The target was a bacterial ribosomal protein S18-alanine N-acetyltransferase. Its site combined an aromatic-rich patch of β-strands with neighbouring loops and helices bearing several acidic side chains.

Target sequence: MTSIINVTPQNQDVHLDRILTIETLSFTSPWSPNAFAEEVRNPISRLWVLVVNKALMGYICFWMFDTEIQVLNIAVHPKARGRGFAEHLLAKMIESGMSKGIHQVWLEVRLSNLAAQGLYRKLGFEEVGRRPRYYKDTNEDAIVMSLTLSEGIIQRRVAN

Starting 93-residue binder: QFQYNPPSAKNRRIVIKLVEATKTVTTKGEIRKALDDLAEEAEDEGLDELSEALDEAAEEFAEDDEESEEEEEENLEQFISAAKRIIRKFARR

Modelled complex:
Amino acid sequence: MTSIINVTPQNQDVHLDRILTIETLSFTSPWSPNAFAEEVRNPISRLWVLVVNKALMGYICFWMFDTEIQVLNIAVHPKARGRGFAEHLLAKMIESGMSKGIHQVWLEVRLSNLAAQGLYRKLGFEEVGRRPRYYKDTNEDAIVMSLTLSEGIIQRRVAN
Amino acid sequence: QFQYNPPSAKNRRIVIKLVEATKTVTTKGEIRKALDDLAEEAEDEGLDELSEALDEAAEEFAEDDEESEEEEEENLEQFISAAKRIIRKFARR
Repeated sequence: MTSIINVTPQNQDVHLDRILTIETLSFTSPWSPNAFAEEVRNPISRLWVLVVNKALMGYICFWMFDTEIQVLNIAVHPKARGRGFAEHLLAKMIESGMSKGIHQVWLEVRLSNLAAQGLYRKLGFEEVGRRPRYYKDTNEDAIVMSLTLSEGIIQRRVAN
Repeated sequence: QFQYNPPSAKNRRIVIKLVEATKTVTTKGEIRKALDDLAEEAEDEGLDELSEALDEAAEEFAEDDEESEEEEEENLEQFISAAKRIIRKFARR
């Protein structure tokens, strides 16, 4: 019923249109179709979609390099928000990272995006810095957040 | 309710090439050249901050250190460390 699917060069045609619909609905400066296709071809990149009852509800794109993850993009369809899908995608990414020797996860979030910050703090991310005037549409700062992966994260997985 | 904006991917092409270099070059001279070449490419594309970071990383592999060849593994660890610092700073810009 609920599954996470890795988007590959072989299956991207099944998923990209739905990803682009969500991207356009979610962001004022959406990634282009080519940007998603380039990530699908990038060997350090992962593009995952969350499917519930055959409906694509959201996606996450992240890089894995050496011991670190960089979260590049995460979105949930506007009509599917508030149901824990973004949290589910992030938790599965964290679980996968731990099994692959990842020790640190990095992301950036708008200063004004309190809901996302709250979710990230719930998952164990902490603010580690700021990038002034990072978001060009609003000239808003980014908060840089990081998650250190340890035995505590393993304990959360067991509780599910 | 969950709202966010994706990071910029303007630096992505150069960072991907940096990652590829970590798979193929092993001597200090090769690493320095790879970093210098990527810094030039970044400068040509107008990515001045990325270009400066790549140049700074290249200096960690300066030939003015003794010219004995270091072990392949030590050079790679140093290169991966530099690449991680660059990726942290620029993957989402």

None of these binders was made or assayed, and all structures and binding outcomes were computed. Each variant was compared with the parent sequence, the best design up to that point. Three-letter names denote target residues unless assigned to the binder.

## Variant 1

The substitutions were glutamine 1 to tyrosine, phenylalanine 2 to isoleucine, threonine 22 to isoleucine and arginine 88 to histidine. Originally, position 1 grazed Arg81, position 2 lay against Ala86, Ala116, Leu119 and Tyr120, and position 22 grazed Phe65. Arginine 88, in helix 4, paired with Glu68 and contacted Trp106 and Arg131.

This binder was predicted to grip the target far worse and could not be placed reliably. Histidine, short and mostly neutral, may have failed to replace the salt bridge.

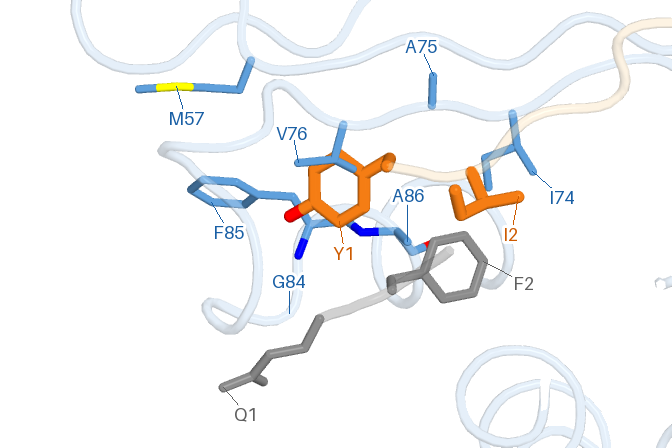
Substitutions at positions 1 and 2 (old side chains gray, new orange), overlaid on the parent pose near target Val76, Phe85 and Ala86 (blue). Throughout, dashed lines are the polar contacts of just the one model drawn; the text follows the consensus of the predictions, so the two can differ.

## Variant 2

Arginine 88 to lysine was combined with arginine 92 to leucine. The latter arginine, in the C-terminal tail, paired with Glu108 and hydrogen-bonded to Gln70.

Benchmarked against the parent sequence, the variant ranked far lower for predicted binding. Lysine kept its predecessor's contacts, whereas leucine lost both of those polar interactions, a possible cause in this parent.

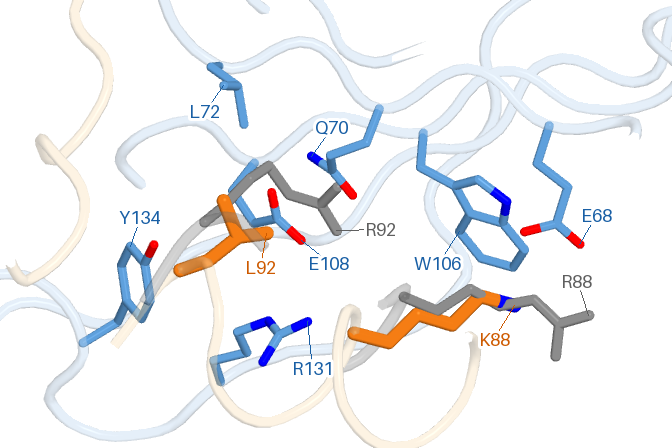
Leucine 92 and lysine 88 near target Glu68, Trp106 and Glu108.

## Variant 3

The substitutions were asparagine 5 to alanine, isoleucine 16 to tyrosine, aspartate 36 to glutamate and isoleucine 87 to methionine. Position 5 skimmed Tyr135, and position 36 had no lasting contact. Isoleucine 16, in helix 1, touched Asn42 and Trp63, and isoleucine 87 touched Phe65 and Gln70.

The predicted binding outcome was a gain, and this became the parent sequence. Tyrosine lay along Asn42, Pro43 and Ile44, methionine added Trp63, and binder Arg12 reached Trp31. A broad ring against the loop and a flexible chain against the aromatics plausibly improved the fit, though neither was tested alone.

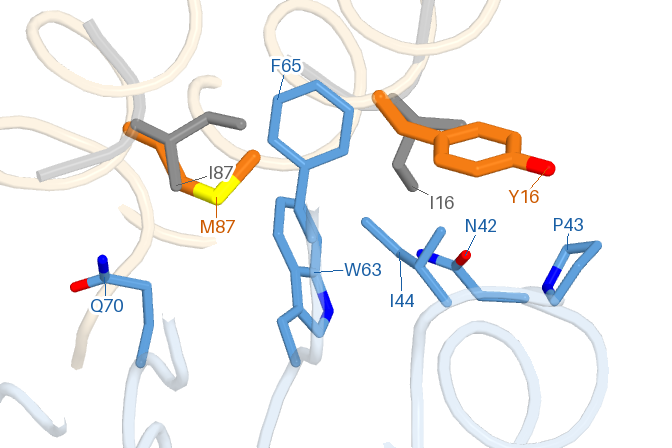
Methionine 87 and tyrosine 16 with target Asn42, Pro43, Ile44, Trp63 and Phe65.

## Variant 4

This variant carried arginine 12 to lysine, lysine 84 to valine, arginine 92 to tyrosine and arginine 93 to tyrosine. In this parent, those residues formed salt bridges with Glu39, Asp66, Glu108 and Glu23, respectively.

The modelled grip was far worse. The binder shifted, and among those bridges only the one to Glu39 survived, while position 12 lost Trp31 and Leu72. Removing so much positive charge probably suited the acidic site poorly.

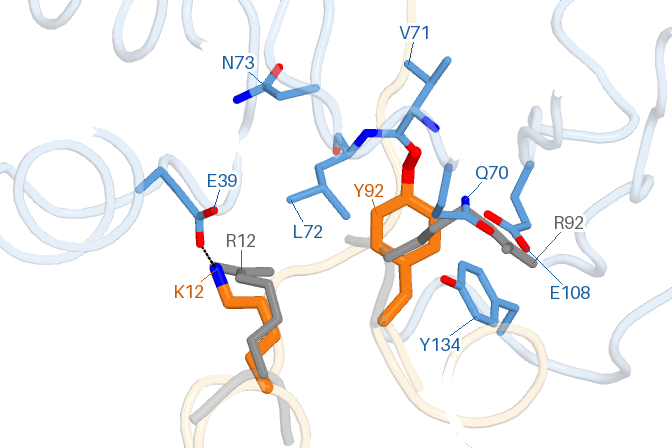
Tyrosine 92 and lysine 12 near target Glu39, Gln70, Leu72 and Glu108.

## Variant 5

Glutamine 1 to serine accompanied valine 15 to threonine. The glutamine had no stable partner, and the valine rested on Trp63.

The variant ranked far below its parent for predicted binding. Threonine still touched Trp63 and serine made a backbone hydrogen bond to Asn113, while binder Met87 lost Gln70. These modest changes did not explain so large a drop.

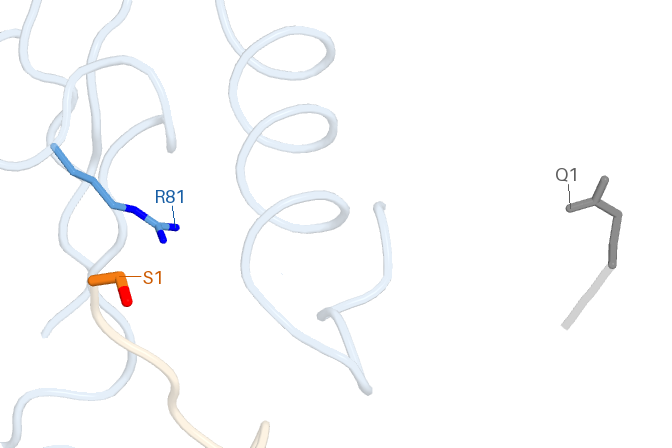
Glutamine 1 to serine near target Arg81, with the parent overlaid on the new pose.

## Variant 6

Lysine 89 to arginine was paired with arginine 93 to glycine. Position 89 made a backbone hydrogen bond to Arg131, and arginine 93 engaged Glu23, Phe27, Ser29 and Trp31.

The computed outcome was a wash, and the parent was retained. Position 89 kept its bond, while glycine made only a backbone bond to Tyr134. The terminal side chain appeared dispensable despite its many partners.

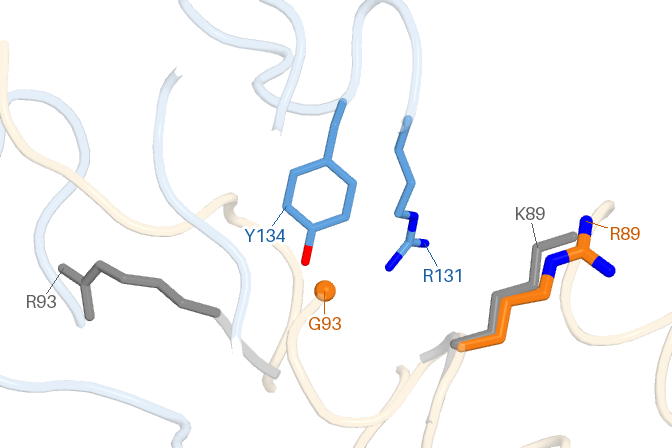
Glycine 93 and arginine 89 near target Arg131 and Tyr134, with the parent overlaid on the new pose.

## Variant 7

Both substitutions lay in helix 1: alanine 9 to glutamine and valine 19 to isoleucine. The alanine made no steady contact, and the valine touched Ile44 and Phe65.

This binder was predicted to grip better and became the parent sequence. Glutamine reached Ala35 and hydrogen-bonded to Glu38, and isoleucine's extra carbon extended the packing to Trp63. Either could have helped. The tail also rearranged, with binder Arg92 leaving Gln70 and settling against Tyr134.

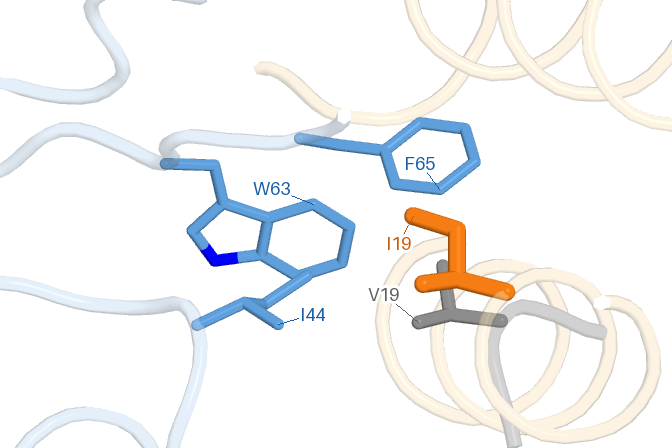
Valine 19 to isoleucine beside target Ile44, Trp63 and Phe65.

## Variant 8

The substitutions were arginine 12 to histidine, valine 15 to glycine, tyrosine 16 to tryptophan and arginine 93 to lysine. Arginine 12 paired with Glu39 and lay against Trp31, Trp63 and Leu72. Position 15 touched Trp63, position 16 the Asn42 loop, and position 93 Glu23 and nearby residues.

Against the parent, predicted binding ranked far lower, and no dependable pose emerged. Glycine may have loosened helix 1, and histidine probably lacked arginine's reach and charge.

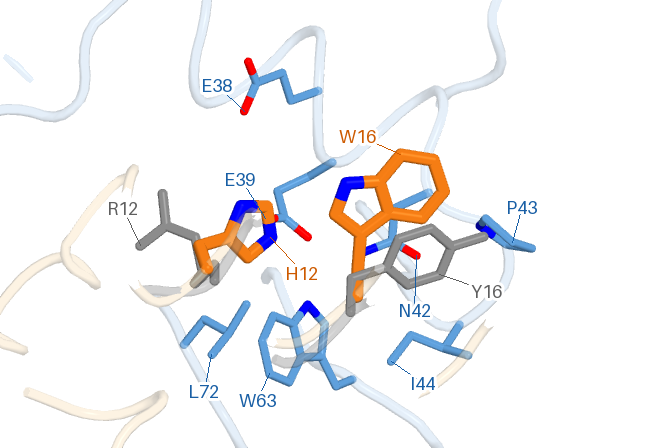
Histidine 12 and tryptophan 16 near target Glu39, Asn42, Ile44 and Trp63.

## Variant 9

This variant combined glutamine 9 to histidine, tyrosine 16 to glutamate, methionine 87 to isoleucine and alanine 91 to aspartate. Position 9 had bonded to Glu38, position 16 had covered the Asn42 loop, and positions 87 and 91 had touched Trp63.

The predicted outcome was a large loss, with the binder's placement uncertain. Putting carboxylates against nonpolar surface in an already acidic site was a likely cause.

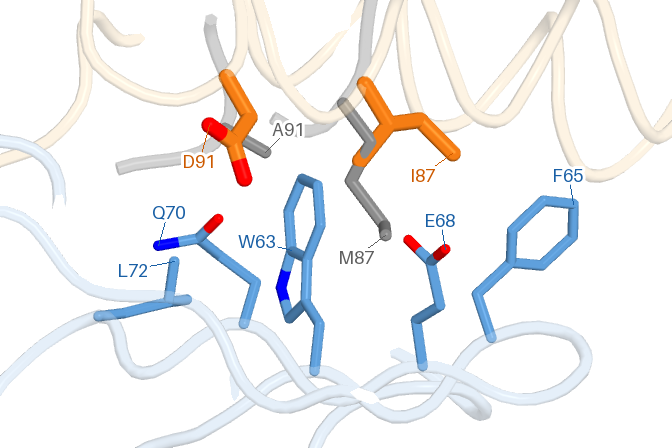
Isoleucine 87 and aspartate 91 near target Trp63, Phe65 and Gln70.

## Variant 10

The substitutions were arginine 13 to histidine, isoleucine 80 to tryptophan, alanine 83 to phenylalanine and arginine 92 to glutamate. Position 13 had paired with Glu38, positions 80 and 83 had abutted Phe65, and position 92 had contacted Tyr134.

The expected grip was far worse, and no reliable complex was obtained. The large rings may have crowded Phe65, and the glutamate may have been repelled by Glu108.

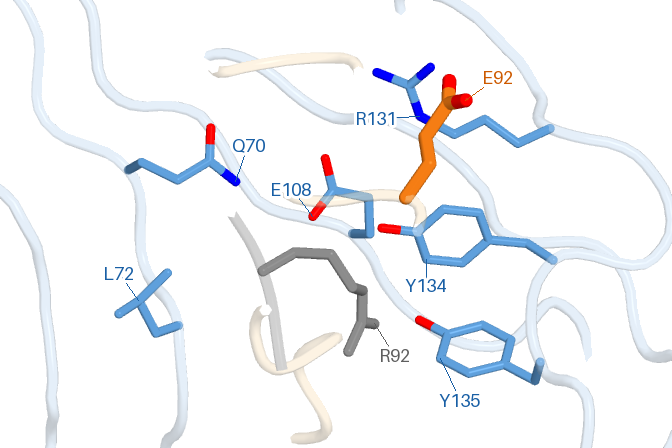
Arginine 92 to glutamate, overlaid on the parent pose near target Glu108, Arg131 and Tyr134.

## Variant 11

Glutamine 1 to serine was combined with lysine 89 to arginine. Only the lysine touched the target, at Arg131.

The variant ranked about level with its parent for predicted binding. Serine found no partner, and the new arginine sat near the like-charged Arg131 without evident cost.

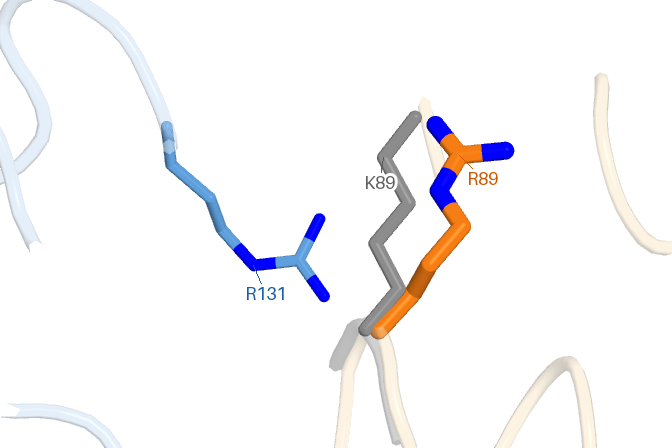
Lysine 89 to arginine beside target Arg131.

## Variant 12

Valine 15 to threonine, at the Trp63 contact, accompanied lysine 89 to arginine, beside Arg131.

The modelled outcome was essentially neutral. Threonine, shaped much like valine, stayed on Trp63. Both substitutions from variant 5 had thus been tolerated separately in the newer parent, so that loss may have depended on their combination or the older background.

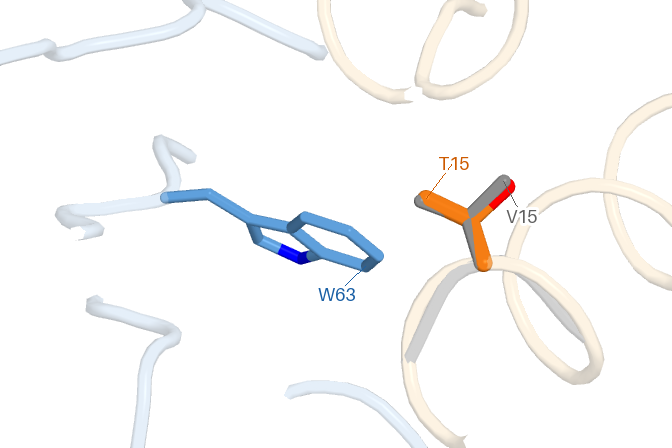
Valine 15 to threonine against target Trp63.

## Variant 13

Glutamate 49 to aspartate, in helix 3 and off the interface, was paired with lysine 89 to arginine, next to Arg131.

The predicted grip was about the same. Aspartate made no contact and arginine only brushed Arg131, consistent with both positions being peripheral.

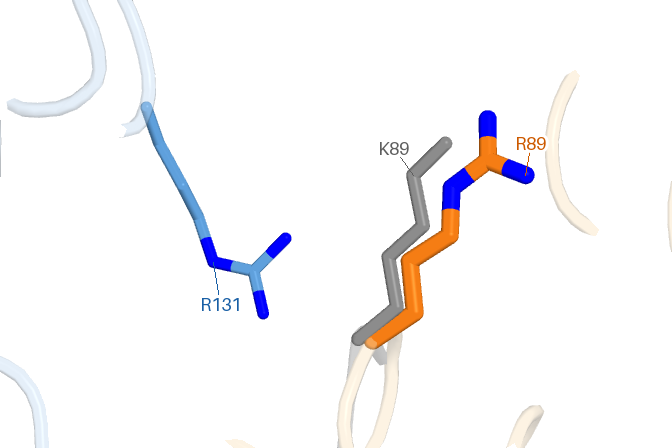
Arginine in place of lysine 89 near target Arg131.

## Variant 14

Glutamine 1 to serine, at the free N terminus, accompanied arginine 92 to glycine, which replaced a residue hydrogen-bonded to Tyr134.

Predicted binding ranked roughly equal to the parent's. Glycine only skimmed the surface around Gln70 and Glu108, and binder Arg93 lost Trp31. This parent, which lacked the Glu108 bridge, apparently did not need a side chain at position 92.

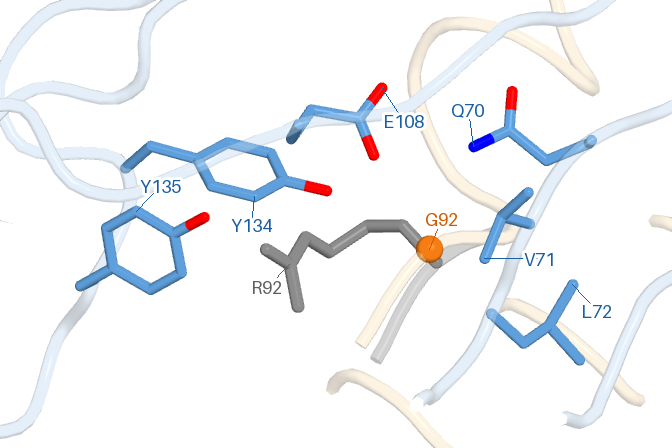
Arginine 92 to glycine near target Gln70, Glu108 and Tyr134.

## Variant 15

Lysine 84 to arginine was combined with arginine 92 to lysine. Position 84 had paired with Asp66 and lain against Phe65 and Glu68, while position 92 had contacted Tyr134.

The computed outcome was a loss. Arginine 84 added a salt bridge to Glu68 but left Phe65, and lysine 92 paired with Glu108 close to the positive Arg131. The lost packing or the charge repulsion may have outweighed the new bridges.

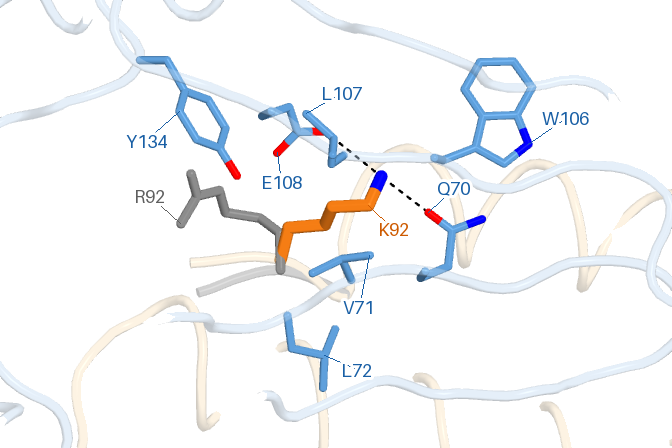
Arginine 92 to lysine near target Gln70, Trp106 and Glu108.

## Variant 16

The substitutions were arginine 12 to lysine, arginine 13 to histidine, threonine 22 to isoleucine and lysine 89 to leucine. The arginines had paired with Glu39 and Glu38, respectively, position 22 had grazed Phe65, and position 89 had touched Arg131.

This binder was predicted to grip far worse, and its pose shifted. Lysine kept Glu39 but lost Trp31 and Leu72, and histidine offered Glu38 only a hydrogen bond. Isoleucine packed against Phe65, but binder Gln9 lost Glu38 and binder Tyr16 left Pro43. The arginines had probably helped hold helix 1 in position.

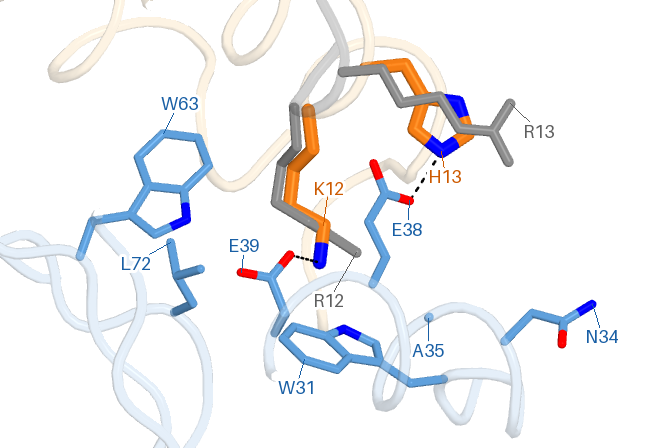
Lysine 12 and histidine 13 near target Trp31, Glu38, Glu39 and Trp63.

## Variant 17

Glutamine 1 to serine was paired with asparagine 75 to serine, in helix 4. Neither original residue had a steady partner.

The variant ranked about equally with its parent for predicted binding, and neither serine engaged the target.

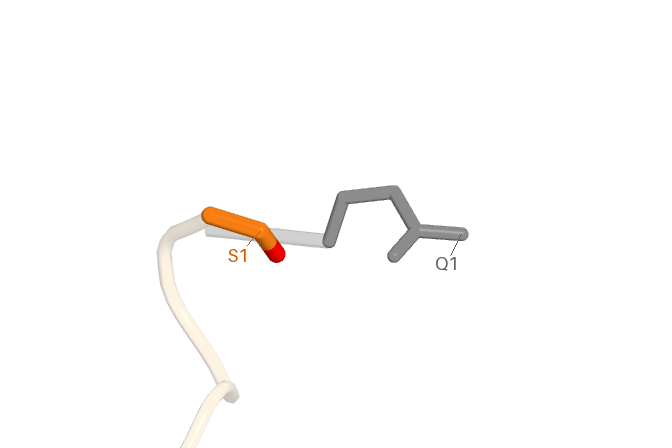
Glutamine 1 to serine, with no target residue close enough to be drawn.

## Final design and site preferences

The best design was variant 7, which also carried the substitutions of variant 3. Its interface was modelled with confidence, and its predicted binding far exceeded that of the starting binder.

Final sequence: QFQYAPPSQKNRRIVYKLIEATKTVTTKGEIRKALEDLAEEAEDEGLDELSEALDEAAEEFAEDDEESEEEEEENLEQFISAAKRIMRKFARR

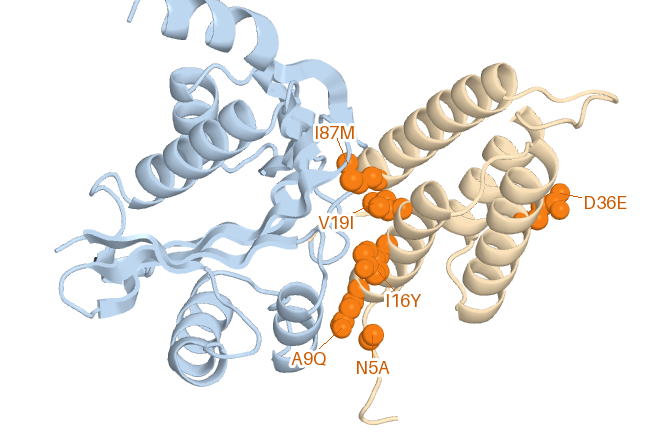
The final complex, with the target pale blue, the binder pale orange and substituted side chains as orange spheres.

The predictions favored nonpolar packing from helices 1 and 4 onto target Ile44, Trp63 and Phe65. On the binder, this meant isoleucine at 19 and 80, methionine at 87, valine or threonine at 15, alanine at 83 and 91, and tyrosine at 16 along the Asn42 loop. Around this core, the preferred design matched the target's carboxylates with long polar or basic side chains: glutamine 9 and arginine 13 for Glu38, arginine 12 for Glu39, lysine 84 for Asp66 and arginine 88 for Glu68.

Binder positions 1, 49, 75 and 89 accepted conservative changes, and 92 and 93 each tolerated glycine in one parent. The predictions disfavored variants that replaced arginine 12, 13 or 88 or lysine 84, put acidic residues into the interface, or placed bulky rings at 80 and 83. Because those substitutions always came in groups, their individual costs remained inferences.